# Mutating a nanobody against a Kalanchoe Bet v I family protein

The target is a Bet v I/Major latex protein domain-containing protein from Kalanchoe fedtschenkoi: MVRGVLSSDHLVEAPASAVWSAYSGLELPRLITELLSDVLGVAEVVQGDGGVGTVIRVTSVPGSAGPGDFIDVYTKVDDEARVKEKETVEGGFRALGFSLYRMRFEVMEKGESAAVIRSTVEYEVEDEEKAKLVSMKPLELIAEAVGKFVVEKRNM

The starting nanobody, numbered sequentially along its chain: QVQLQESGGGLVQAGGSLRLSCAASGRTSDIYAMGWFRQAPGKEREFVAAIFRSVNFTNYADSVKGRFTISRDNAKNTVYLQMNSLKPEDTAVYYCAASLGKDFWWLFEYWGQGTQVTVSS

Predicted complex (target, then binder):
């Protein structure tokens, strides 16, 4: 059993509350689809209001060699702490043999006009070669694209 | 730039076998993964199998697991697809493809011209 935790921080020149608005509720799946569907696929809300138990289906990019479509479920949503967690429960890395694939998003204040997005992946898998497929880049792209979106929206 | 050339397609009876080859040329040191896709007339291109250069990992579509085996010869920059127990529904143009980025290993940027595989009943 290989366990791992990977993390990445991304600075956004916008208040934490503005950044969290993009990560909270049902906004994040919509933004991922709008901004990144050609790389990360299409995220569709199957059920839930953005709280714990919300179910998201992600349809893979056409012609990708990846693990296919997957289902994520929100397992923690804390608006006061600005933390959201979700786990892949079907397909995706689970179909590749991962027994855990959990993502956490945290938005932290850095003064009144900036914030840090911390993205974390936790995983467990028997095969150490498969562990090498885990990358922070998808979550880093989300943080970068959403951060840019938030900054540009505020400057309008 | 990477160029991919498939070979080994043809006509075979159901239950038979074929072995496809894909030779890579150009900036092959940047290749992270190579794979096979197929497209039947009137259908969308679908994933078949992938193999990685630096990681001992292979991935297969459910429809071919147990029947198809992907392998590589790094010295020749060539990937092979051994197709056993072929069925008429395996009939398609088979494309070789390459991915250059480990961060997006599931996205393939370079494609061959394809080789026809026809499985008669």
């Amino acid at each position: 059993m290989v366990r791992g935790v990977l993390s990445s921080d991304h600075l956004v020149e916008a208040p934490a509350s503005a950044v969290w608005s993009a990560y909270s509720g049902l906004e994040l799946p919509r933004l991922i689809t709008e901004l990144l569907s050609d790389v990360l696929g299409v995220a569709e809300v199957v059920q839930g209001d953005g709280g714990v138990g919300t179910v998201i289906r992600v349809t893979s990019v056409p012609g990708s060699a990846g693990p296919g479509d997957f289902i994520d479920v929100y397992t923690k949503v804390d608006d006061e702490a600005r933390v959201k967690e979700k786990e892949t429960v079907e397909g995706g890395f689970r179909a590749l043999g991962f027994s855990l694939y959990r993502m956490r998003f945290e938005v932290m204040e850095k003064g009144e006009s900036a914030a840090v997005i911390r993205s974390t992946v936790e995983y467990e898998v028997e095969d150490e070669e498969k562990a090498k497929l885990v990358s922070m880049k998808p979550l880093e792209l989300i943080a970068e694209a959403v951060g840019k979106f938030v900054v540009e929206k505020r400057n309008m | 730039q990477v160029q991919l050339q498939e070979s080994g397609g043809g006509l075979v009876q159901a239950g038979g076998s074929l072995r496809l080859s894909c030779a890579a040329s150009g900036r092959t040191s940047d290749i992270y993964a190579m794979g096979w896709f197929r497209q039947a007339p009137g259908k969308e291109r679908e994933f078949v199998a992938a193999i990685f250069r630096s990681v001992n990992f292979t991935n297969y579509a459910d429809s071919v697991k147990g029947r198809f085996t992907i392998s590589r010869d790094n010295a020749k920059n060539t990937v092979y697809l051994q197709m056993n127990s072929l069925k008429p529904e395996d009939t398609a143009v088979y494309y070789c493809a390459a991915s250059l980025g480990k961060d997006f290993w599931w996205l393939f940027e370079y494609w061959g011209q394809g080789t026809q595989v026809t499985v008669s009943s």

All structures and effects on binding described here come from computation, not experiment.

## 1. Positions 57, 104 and 107

The starting nanobody has no reliable placement on the target, so its contacts are unknown. True or false: changing its phenylalanine 57 to leucine, phenylalanine 104 to isoleucine and leucine 107 to threonine would boost predicted affinity?

False; predicted affinity goes down. This mutant cannot be placed reliably either, so contacts offer no explanation. The starting design remains the current lead.

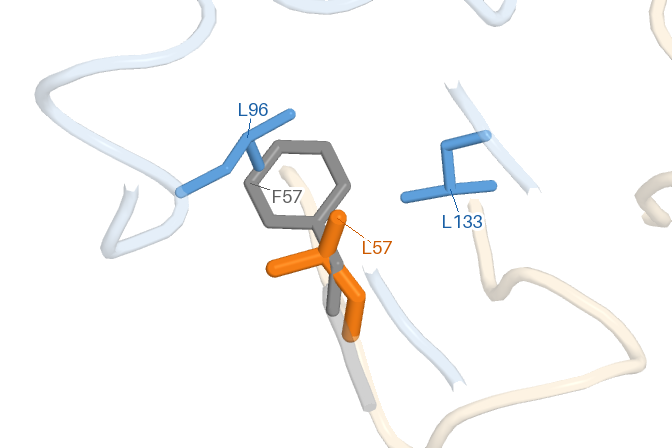
Phenylalanine 57 to leucine near target Leu96 and Leu133, with the old binder laid onto the new pose, the old side chain gray, the new one orange and target residues blue. Here and below, any dashes link polar atoms that lie close in one sampled model; only those that persist from model to model count as bonds in the text.

## 2. Positions 53, 55, 103 and 104

Again without known contacts, the binder changes arginine 53 to phenylalanine, valine 55 to isoleucine, aspartate 103 to glutamate and phenylalanine 104 to leucine. Does predicted binding go up, down or stay flat?

Up, and all four mutations enter the current lead. A defined pose emerges, with Leu104 against the target's Val39, Lys137 and Leu141, and Ile55 against its Glu129, Lys132 and Leu133. Glu103 makes a backbone hydrogen bond to target Ser135 and rests on Lys137, despite the like charge of Glu140 nearby. Phe53 finds no lasting partner. Better nonpolar packing may help, though no single mutation can be credited.

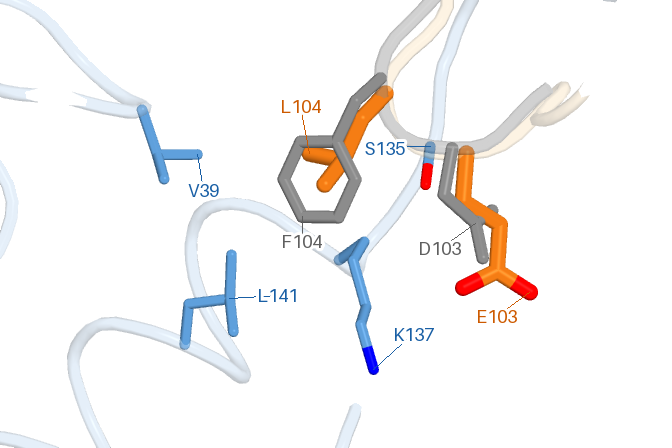
Phenylalanine 104 to leucine and aspartate 103 to glutamate, with target Val39, Ser135, Lys137 and Leu141.

## 3. Positions 32, 56, 107 and 108

Binder Tyr32 grazes target Lys132 and Leu133, Asn56 has a backbone hydrogen bond to Glu129, Leu107 contacts Val39 and Val61, and Phe108 covers Ala65. In which direction do tyrosine 32 to phenylalanine, asparagine 56 to aspartate, leucine 107 to lysine and phenylalanine 108 to tyrosine push predicted binding?

Downward. Tyr108 keeps its contact, but Phe32 and Lys107 disengage, Asp56 only brushes the target, and Glu103 loses its hydrogen bond. Lysine probably suits the two valines poorly, and aspartate may be repelled by target Glu129.

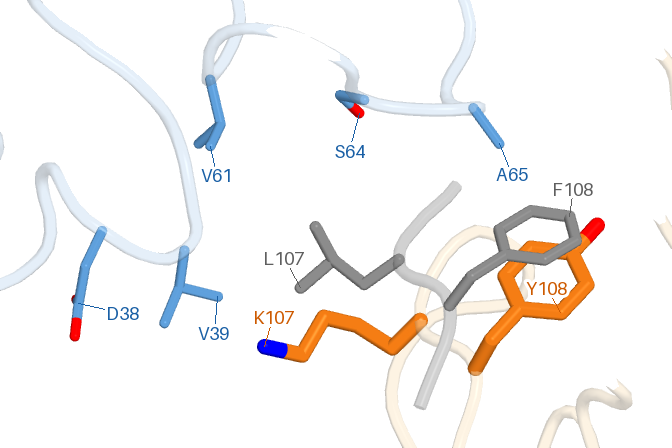
Leucine 107 to lysine and phenylalanine 108 to tyrosine, with target Val39, Val61 and Ala65.

## 4. Positions 56 and 107

Is changing asparagine 56 to glycine and leucine 107 to phenylalanine likely to harm binding, given their respective contacts with target Glu129 and the two valines?

Yes, it is predicted to be harmful, and the pose becomes uncertain. Glycine may loosen the CDR2 loop, while a rigid ring may fit the valines less well than leucine does.

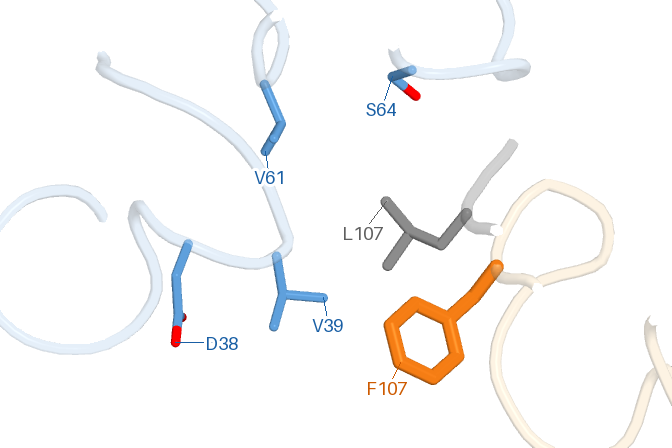
Leucine 107 to phenylalanine, with target Asp38, Val39, Val61 and Ser64.

## 5. Positions 32, 52 and 57

Binder Tyr32 lightly touches target Lys132 and Leu133, Phe52 leans on Leu133, and Phe57 meets Leu96, Lys130 and Leu133. Do tyrosine 32 to leucine, phenylalanine 52 to isoleucine and phenylalanine 57 to leucine enhance predicted affinity over the current lead?

No, it is greatly diminished, and no dependable pose remains. Three rings around target Leu133 give way to smaller side chains, which plausibly leaves that patch poorly covered.

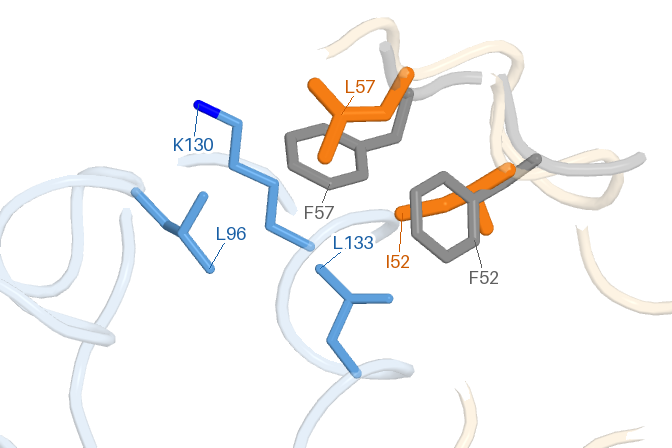
Phenylalanine 57 to leucine and phenylalanine 52 to isoleucine, with target Leu96, Lys130 and Leu133.

## 6. Positions 103 and 104

In CDR3, Glu103 engages target Ser135 and Lys137, while Leu104 nestles against Val39, Lys137 and Leu141. How does a mutant with glutamate 103 to tryptophan and leucine 104 to aspartate compare with the current lead?

Its predicted affinity falls far short, and its placement is unclear. Burying a carboxylate against valine and leucine is probably costly, though the bulky tryptophan may contribute too.

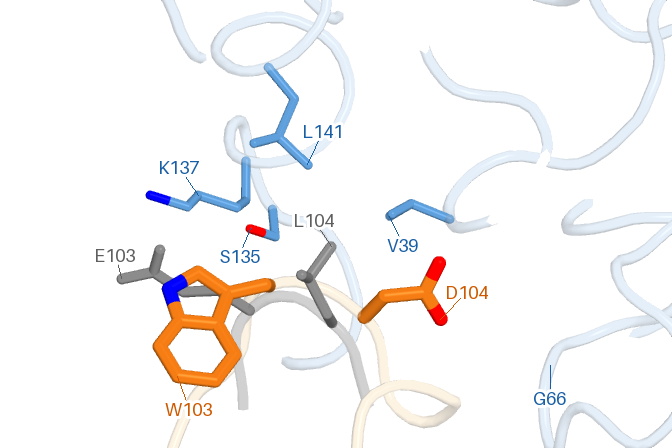
Glutamate 103 to tryptophan and leucine 104 to aspartate, with target Val39, Ser135, Lys137 and Leu141.

## 7. Positions 54, 56 and 101

Binder Ser54 skims target Glu129, Asn56 has its backbone bond to that residue, and Gly101 has no regular partner. True or false: serine 54 to glutamate, asparagine 56 to arginine and glycine 101 to aspartate would raise predicted affinity?

True, and the current lead takes on all three. Arg56 keeps the backbone bond and also lies against target Glu129, while neither new acid makes a lasting contact. Arginine's long, positive side chain may suit this acidic neighbor, but its effect is not isolated.

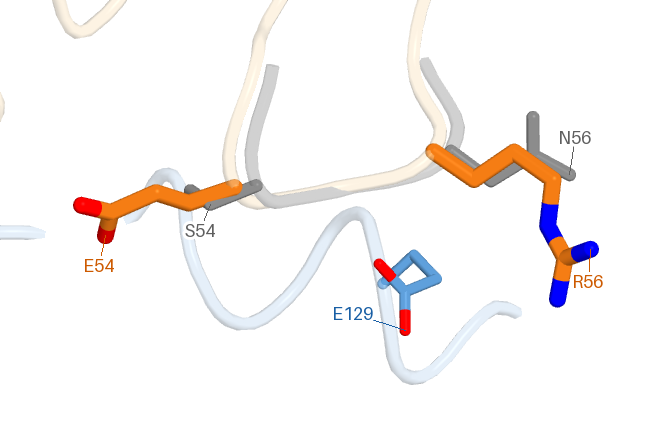
Asparagine 56 to arginine and serine 54 to glutamate, with target Glu129.

## 8. Positions 55 and 104

Binder Ile55 now contacts target Lys132 and Leu133, and Leu104 still meets Val39, Lys137 and Leu141. Up, down or flat: what do isoleucine 55 to valine and leucine 104 to phenylalanine, both reversions, do to predicted binding?

Sharply down. Val55 touches target Glu129 and Lys132 but no longer Leu133. Phe104 keeps leucine's partners, and binder Trp106 loses target Ser64. Such modest shifts hardly explain the size of the drop, which suggests that exact shape matters at one or both positions.

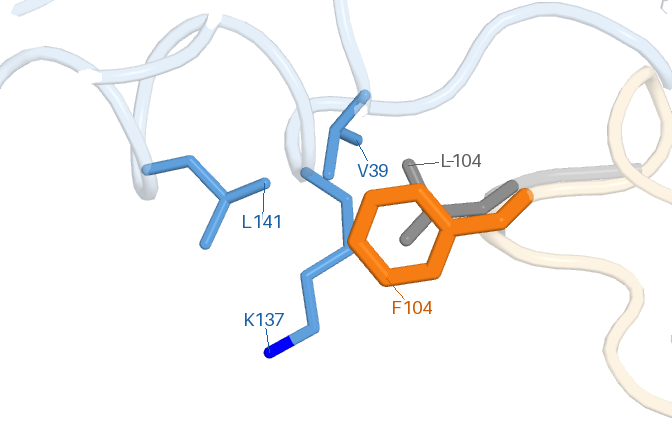
Leucine 104 to phenylalanine, with target Val39, Lys137 and Leu141.

## 9. Positions 52 and 109

In the current lead, neither Phe52 nor Glu109 consistently touches the target. Which way do phenylalanine 52 to tyrosine and glutamate 109 to serine move predicted binding?

Upward, so both are carried forward. Tyr52 just reaches target Ala65, Ser109 stays out of contact, and Phe57 trades target Lys130 for Leu96. The cause is unclear, though a small adjustment of CDR2 could play a part.

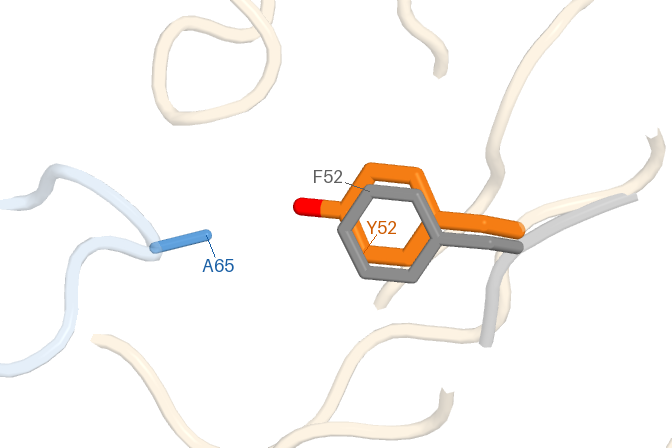
Phenylalanine 52 to tyrosine, with target Ala65.

## 10. Positions 52, 55, 104 and 107

Binder Tyr52 grazes target Ala65, Ile55 contacts Lys132 and Leu133, and Leu104 and Leu107 share Val39. Are tyrosine 52 to leucine, isoleucine 55 to serine, leucine 104 to isoleucine and leucine 107 to tyrosine likely to hurt binding?

Yes, severely, according to the prediction, which finds no settled pose. Serine gives up nonpolar surface, and both leucine replacements change shape, so several packing sites may suffer together.

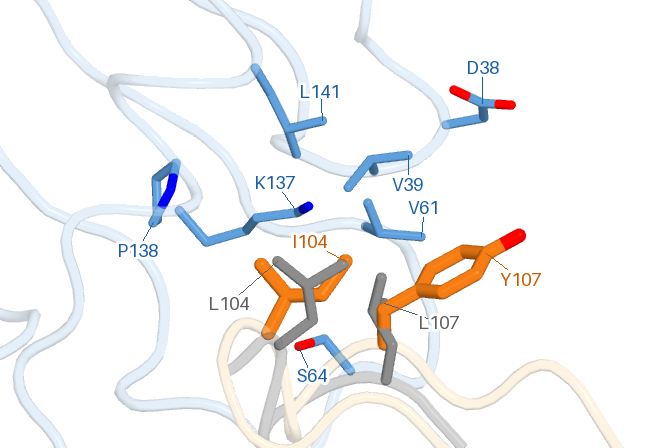
Leucine 104 to isoleucine and leucine 107 to tyrosine, with target Val39, Val61, Lys137 and Leu141.

## 11. Positions 56, 59, 104 and 108

Binder Arg56 engages target Glu129, Asn59 hydrogen-bonds to the backbone of Ala65, Leu104 sits by Val39 and Leu141, and Phe108 rests on Ala65. Is computed affinity enhanced by arginine 56 to glutamine, asparagine 59 to tyrosine, leucine 104 to arginine and phenylalanine 108 to isoleucine?

No, it is much diminished, with no trustworthy pose. Among several possible causes, arginine at 104 brings charge into a largely nonpolar site, near the target's positive Lys137.

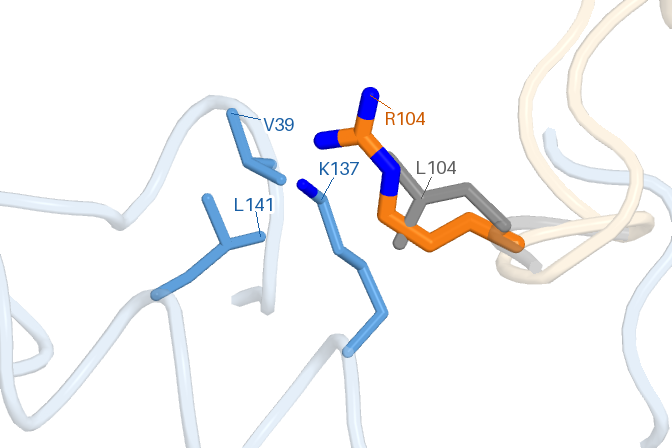
Leucine 104 to arginine, with target Val39, Lys137 and Leu141.

## 12. Positions 57, 103, 106 and 107

Binder Trp106 hydrogen-bonds to the backbones of target Val39 and Ala65 and contacts Ser64, Gly66 and Pro138. Phe57 covers target Leu96 and Leu133, Glu103 meets Ser135 and Lys137, and Leu107 touches the valines. How do phenylalanine 57 to tyrosine, glutamate 103 to tryptophan, tryptophan 106 to histidine and leucine 107 to glycine fare against the current lead?

The mutant trails far behind in predicted affinity and cannot be positioned with confidence. Shrinking 106 and 107 together probably strips away much of CDR3's packing.

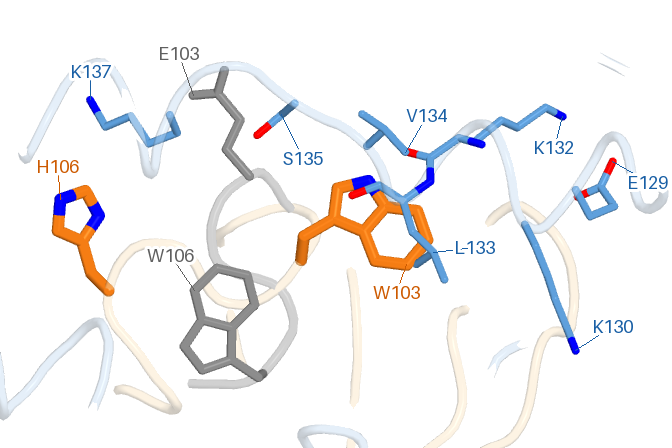
Glutamate 103 to tryptophan and tryptophan 106 to histidine, laid onto the earlier design's pose, with target Leu133, Ser135 and Lys137.

## 13. Positions 56, 104 and 108

Binder Arg56 lies on target Glu129, Leu104 on Val39, Lys137 and Leu141, and Phe108 on Ala65. True or false: arginine 56 to tyrosine, leucine 104 to phenylalanine and phenylalanine 108 to isoleucine would strengthen predicted binding?

False; it weakens greatly, and the pose is unresolved. Phe104 again accompanies a large loss, hinting that the site prefers leucine's shape, though the other mutations could also be responsible.

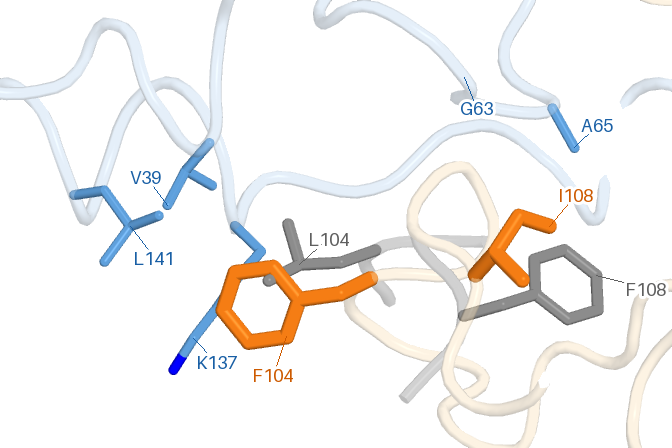
Leucine 104 to phenylalanine and phenylalanine 108 to isoleucine, with target Val39, Ala65, Lys137 and Leu141.

## 14. Positions 52, 59, 107 and 108

Binder Tyr52, Asn59 and Phe108 all reach target Ala65, and Leu107 contacts Val39 and Val61. Is predicted binding up, down or flat after tyrosine 52 to asparagine, asparagine 59 to serine, leucine 107 to methionine and phenylalanine 108 to glutamate?

Far down, with no clear placement. Two rings become polar side chains, and serine may be too short for asparagine's hydrogen bond, likely weakening the hold on this target loop.

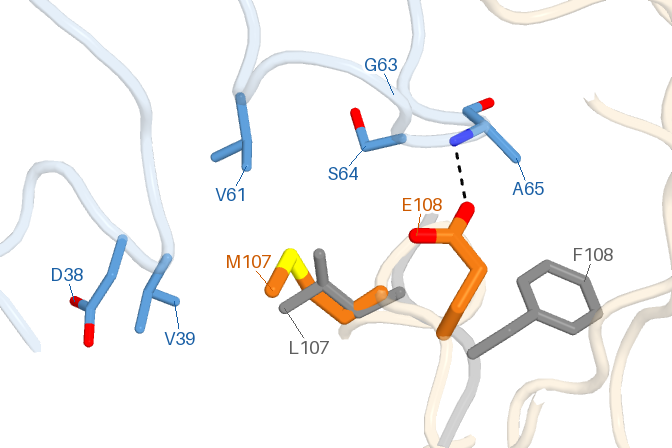
Leucine 107 to methionine and phenylalanine 108 to glutamate, with target Val39, Val61 and Ala65.

## 15. Positions 55, 56 and 57

These CDR2 residues span target Leu96, Glu129, Lys132 and Leu133. In which direction do isoleucine 55 to arginine, arginine 56 to lysine and phenylalanine 57 to leucine shift predicted binding?

Steeply downward, leaving the pose in doubt. Arg55 would put positive charge beside target Lys132, and Leu57 offers less surface to the two leucines. Either could matter, as could the switch to lysine.

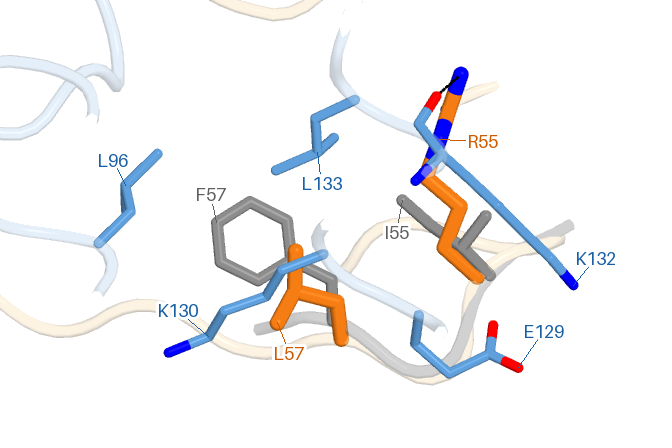
Isoleucine 55 to arginine and phenylalanine 57 to leucine, with target Leu96, Lys132 and Leu133.

## 16. Positions 50 and 57

Binder Ala50 has no persistent contact, while Phe57 rests on target Leu96 and Leu133. Are alanine 50 to glutamate and phenylalanine 57 to tyrosine likely to impair binding?

Yes, a decline is predicted. Tyr57 keeps both contacts, and Glu50 gains a hydrogen bond to the backbone of target Gly66. However, binder Asn59 and Glu103 lose their hydrogen bonds, and Trp105 leaves target Leu96. The new bond may come at the price of disturbing the wider fit.

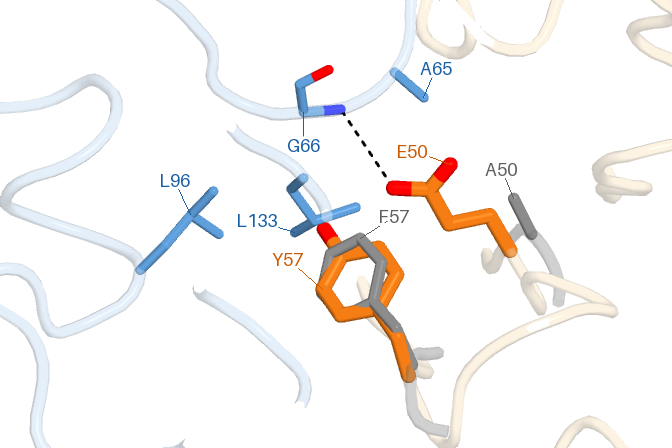
Phenylalanine 57 to tyrosine and alanine 50 to glutamate, with target Ala65, Gly66, Leu96 and Leu133.

## 17. Positions 52, 103 and 105

Binder Trp105 contacts target Gly66, Pro67, Phe93, Leu96 and Leu133, also hydrogen-bonding to Leu133's backbone. Tyr52 skims target Ala65, and Glu103 meets Ser135 and Lys137. Do tyrosine 52 to phenylalanine, glutamate 103 to tyrosine and tryptophan 105 to valine improve predicted affinity?

No, it is heavily reduced. Phe52 and Tyr103 keep most of the old contacts, but Val105 merely brushes target Leu133. Binder Leu104 also loses target Val39 and Leu141, and Trp106 loses its bond to Val39. Valine is probably too small to fill the tryptophan's hydrophobic site.

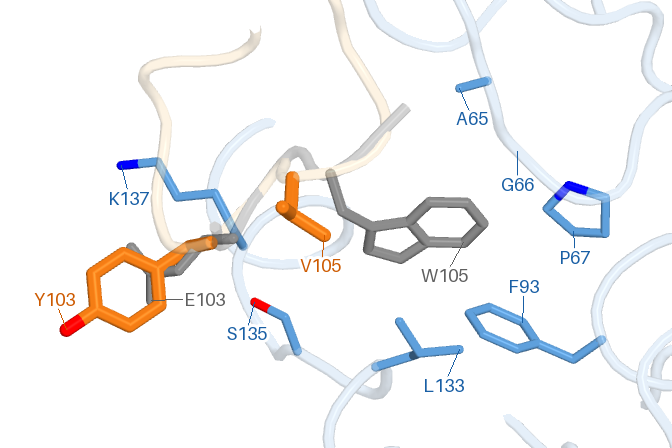
Tryptophan 105 to valine and glutamate 103 to tyrosine, with target Pro67, Phe93, Leu133, Ser135 and Lys137.

## What does this target want from a binder?

The best design combines the mutations of mutants 2, 7 and 9. Its predicted binding is far better than the start's, with moderate confidence in the modelled interface.

Its sequence: QVQLQESGGGLVQAGGSLRLSCAASGRTSDIYAMGWFRQAPGKEREFVAAIYFEIRFTNYADSVKGRFTISRDNAKNTVYLQMNSLKPEDTAVYYCAASLDKELWWLFSYWGQGTQVTVSS

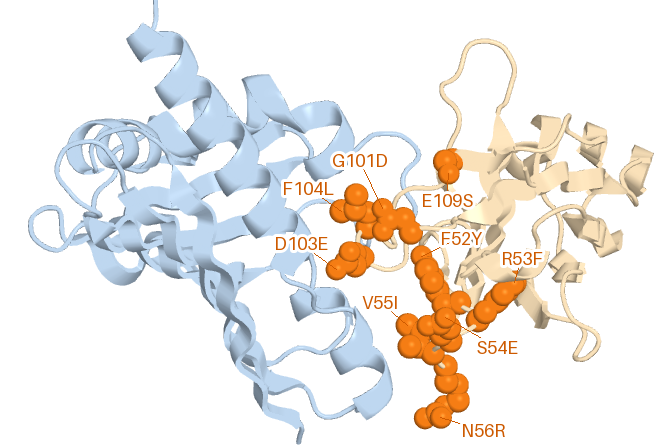
The final complex, with the target pale blue, the binder pale orange and side chains that differ from the start as orange spheres.

The predictions favor a hydrophobic CDR3 core: leucine at 104 against target Val39 and Leu141, tryptophans at 105 and 106 for broad packing and hydrogen bonds to the target backbone, leucine at 107 on the two valines, and phenylalanine at 108 on Ala65. Position 103 supplies a backbone bond to target Ser135.

In CDR2 they favor isoleucine at 55 and phenylalanine at 57 around target Leu133, arginine at 56 beside Glu129, and tyrosine at 52 and asparagine at 59 by Ala65. Framework Phe37 and Phe47, never mutated here, rest on the same target loop as Asn59.

They argue against charge at 55, 104, 107 or 108, shrinking the aromatic residues, reshaping the two leucines, and gaining one hydrogen bond at the expense of others. Because every mutant carries several changes, these preferences for individual positions remain inferences.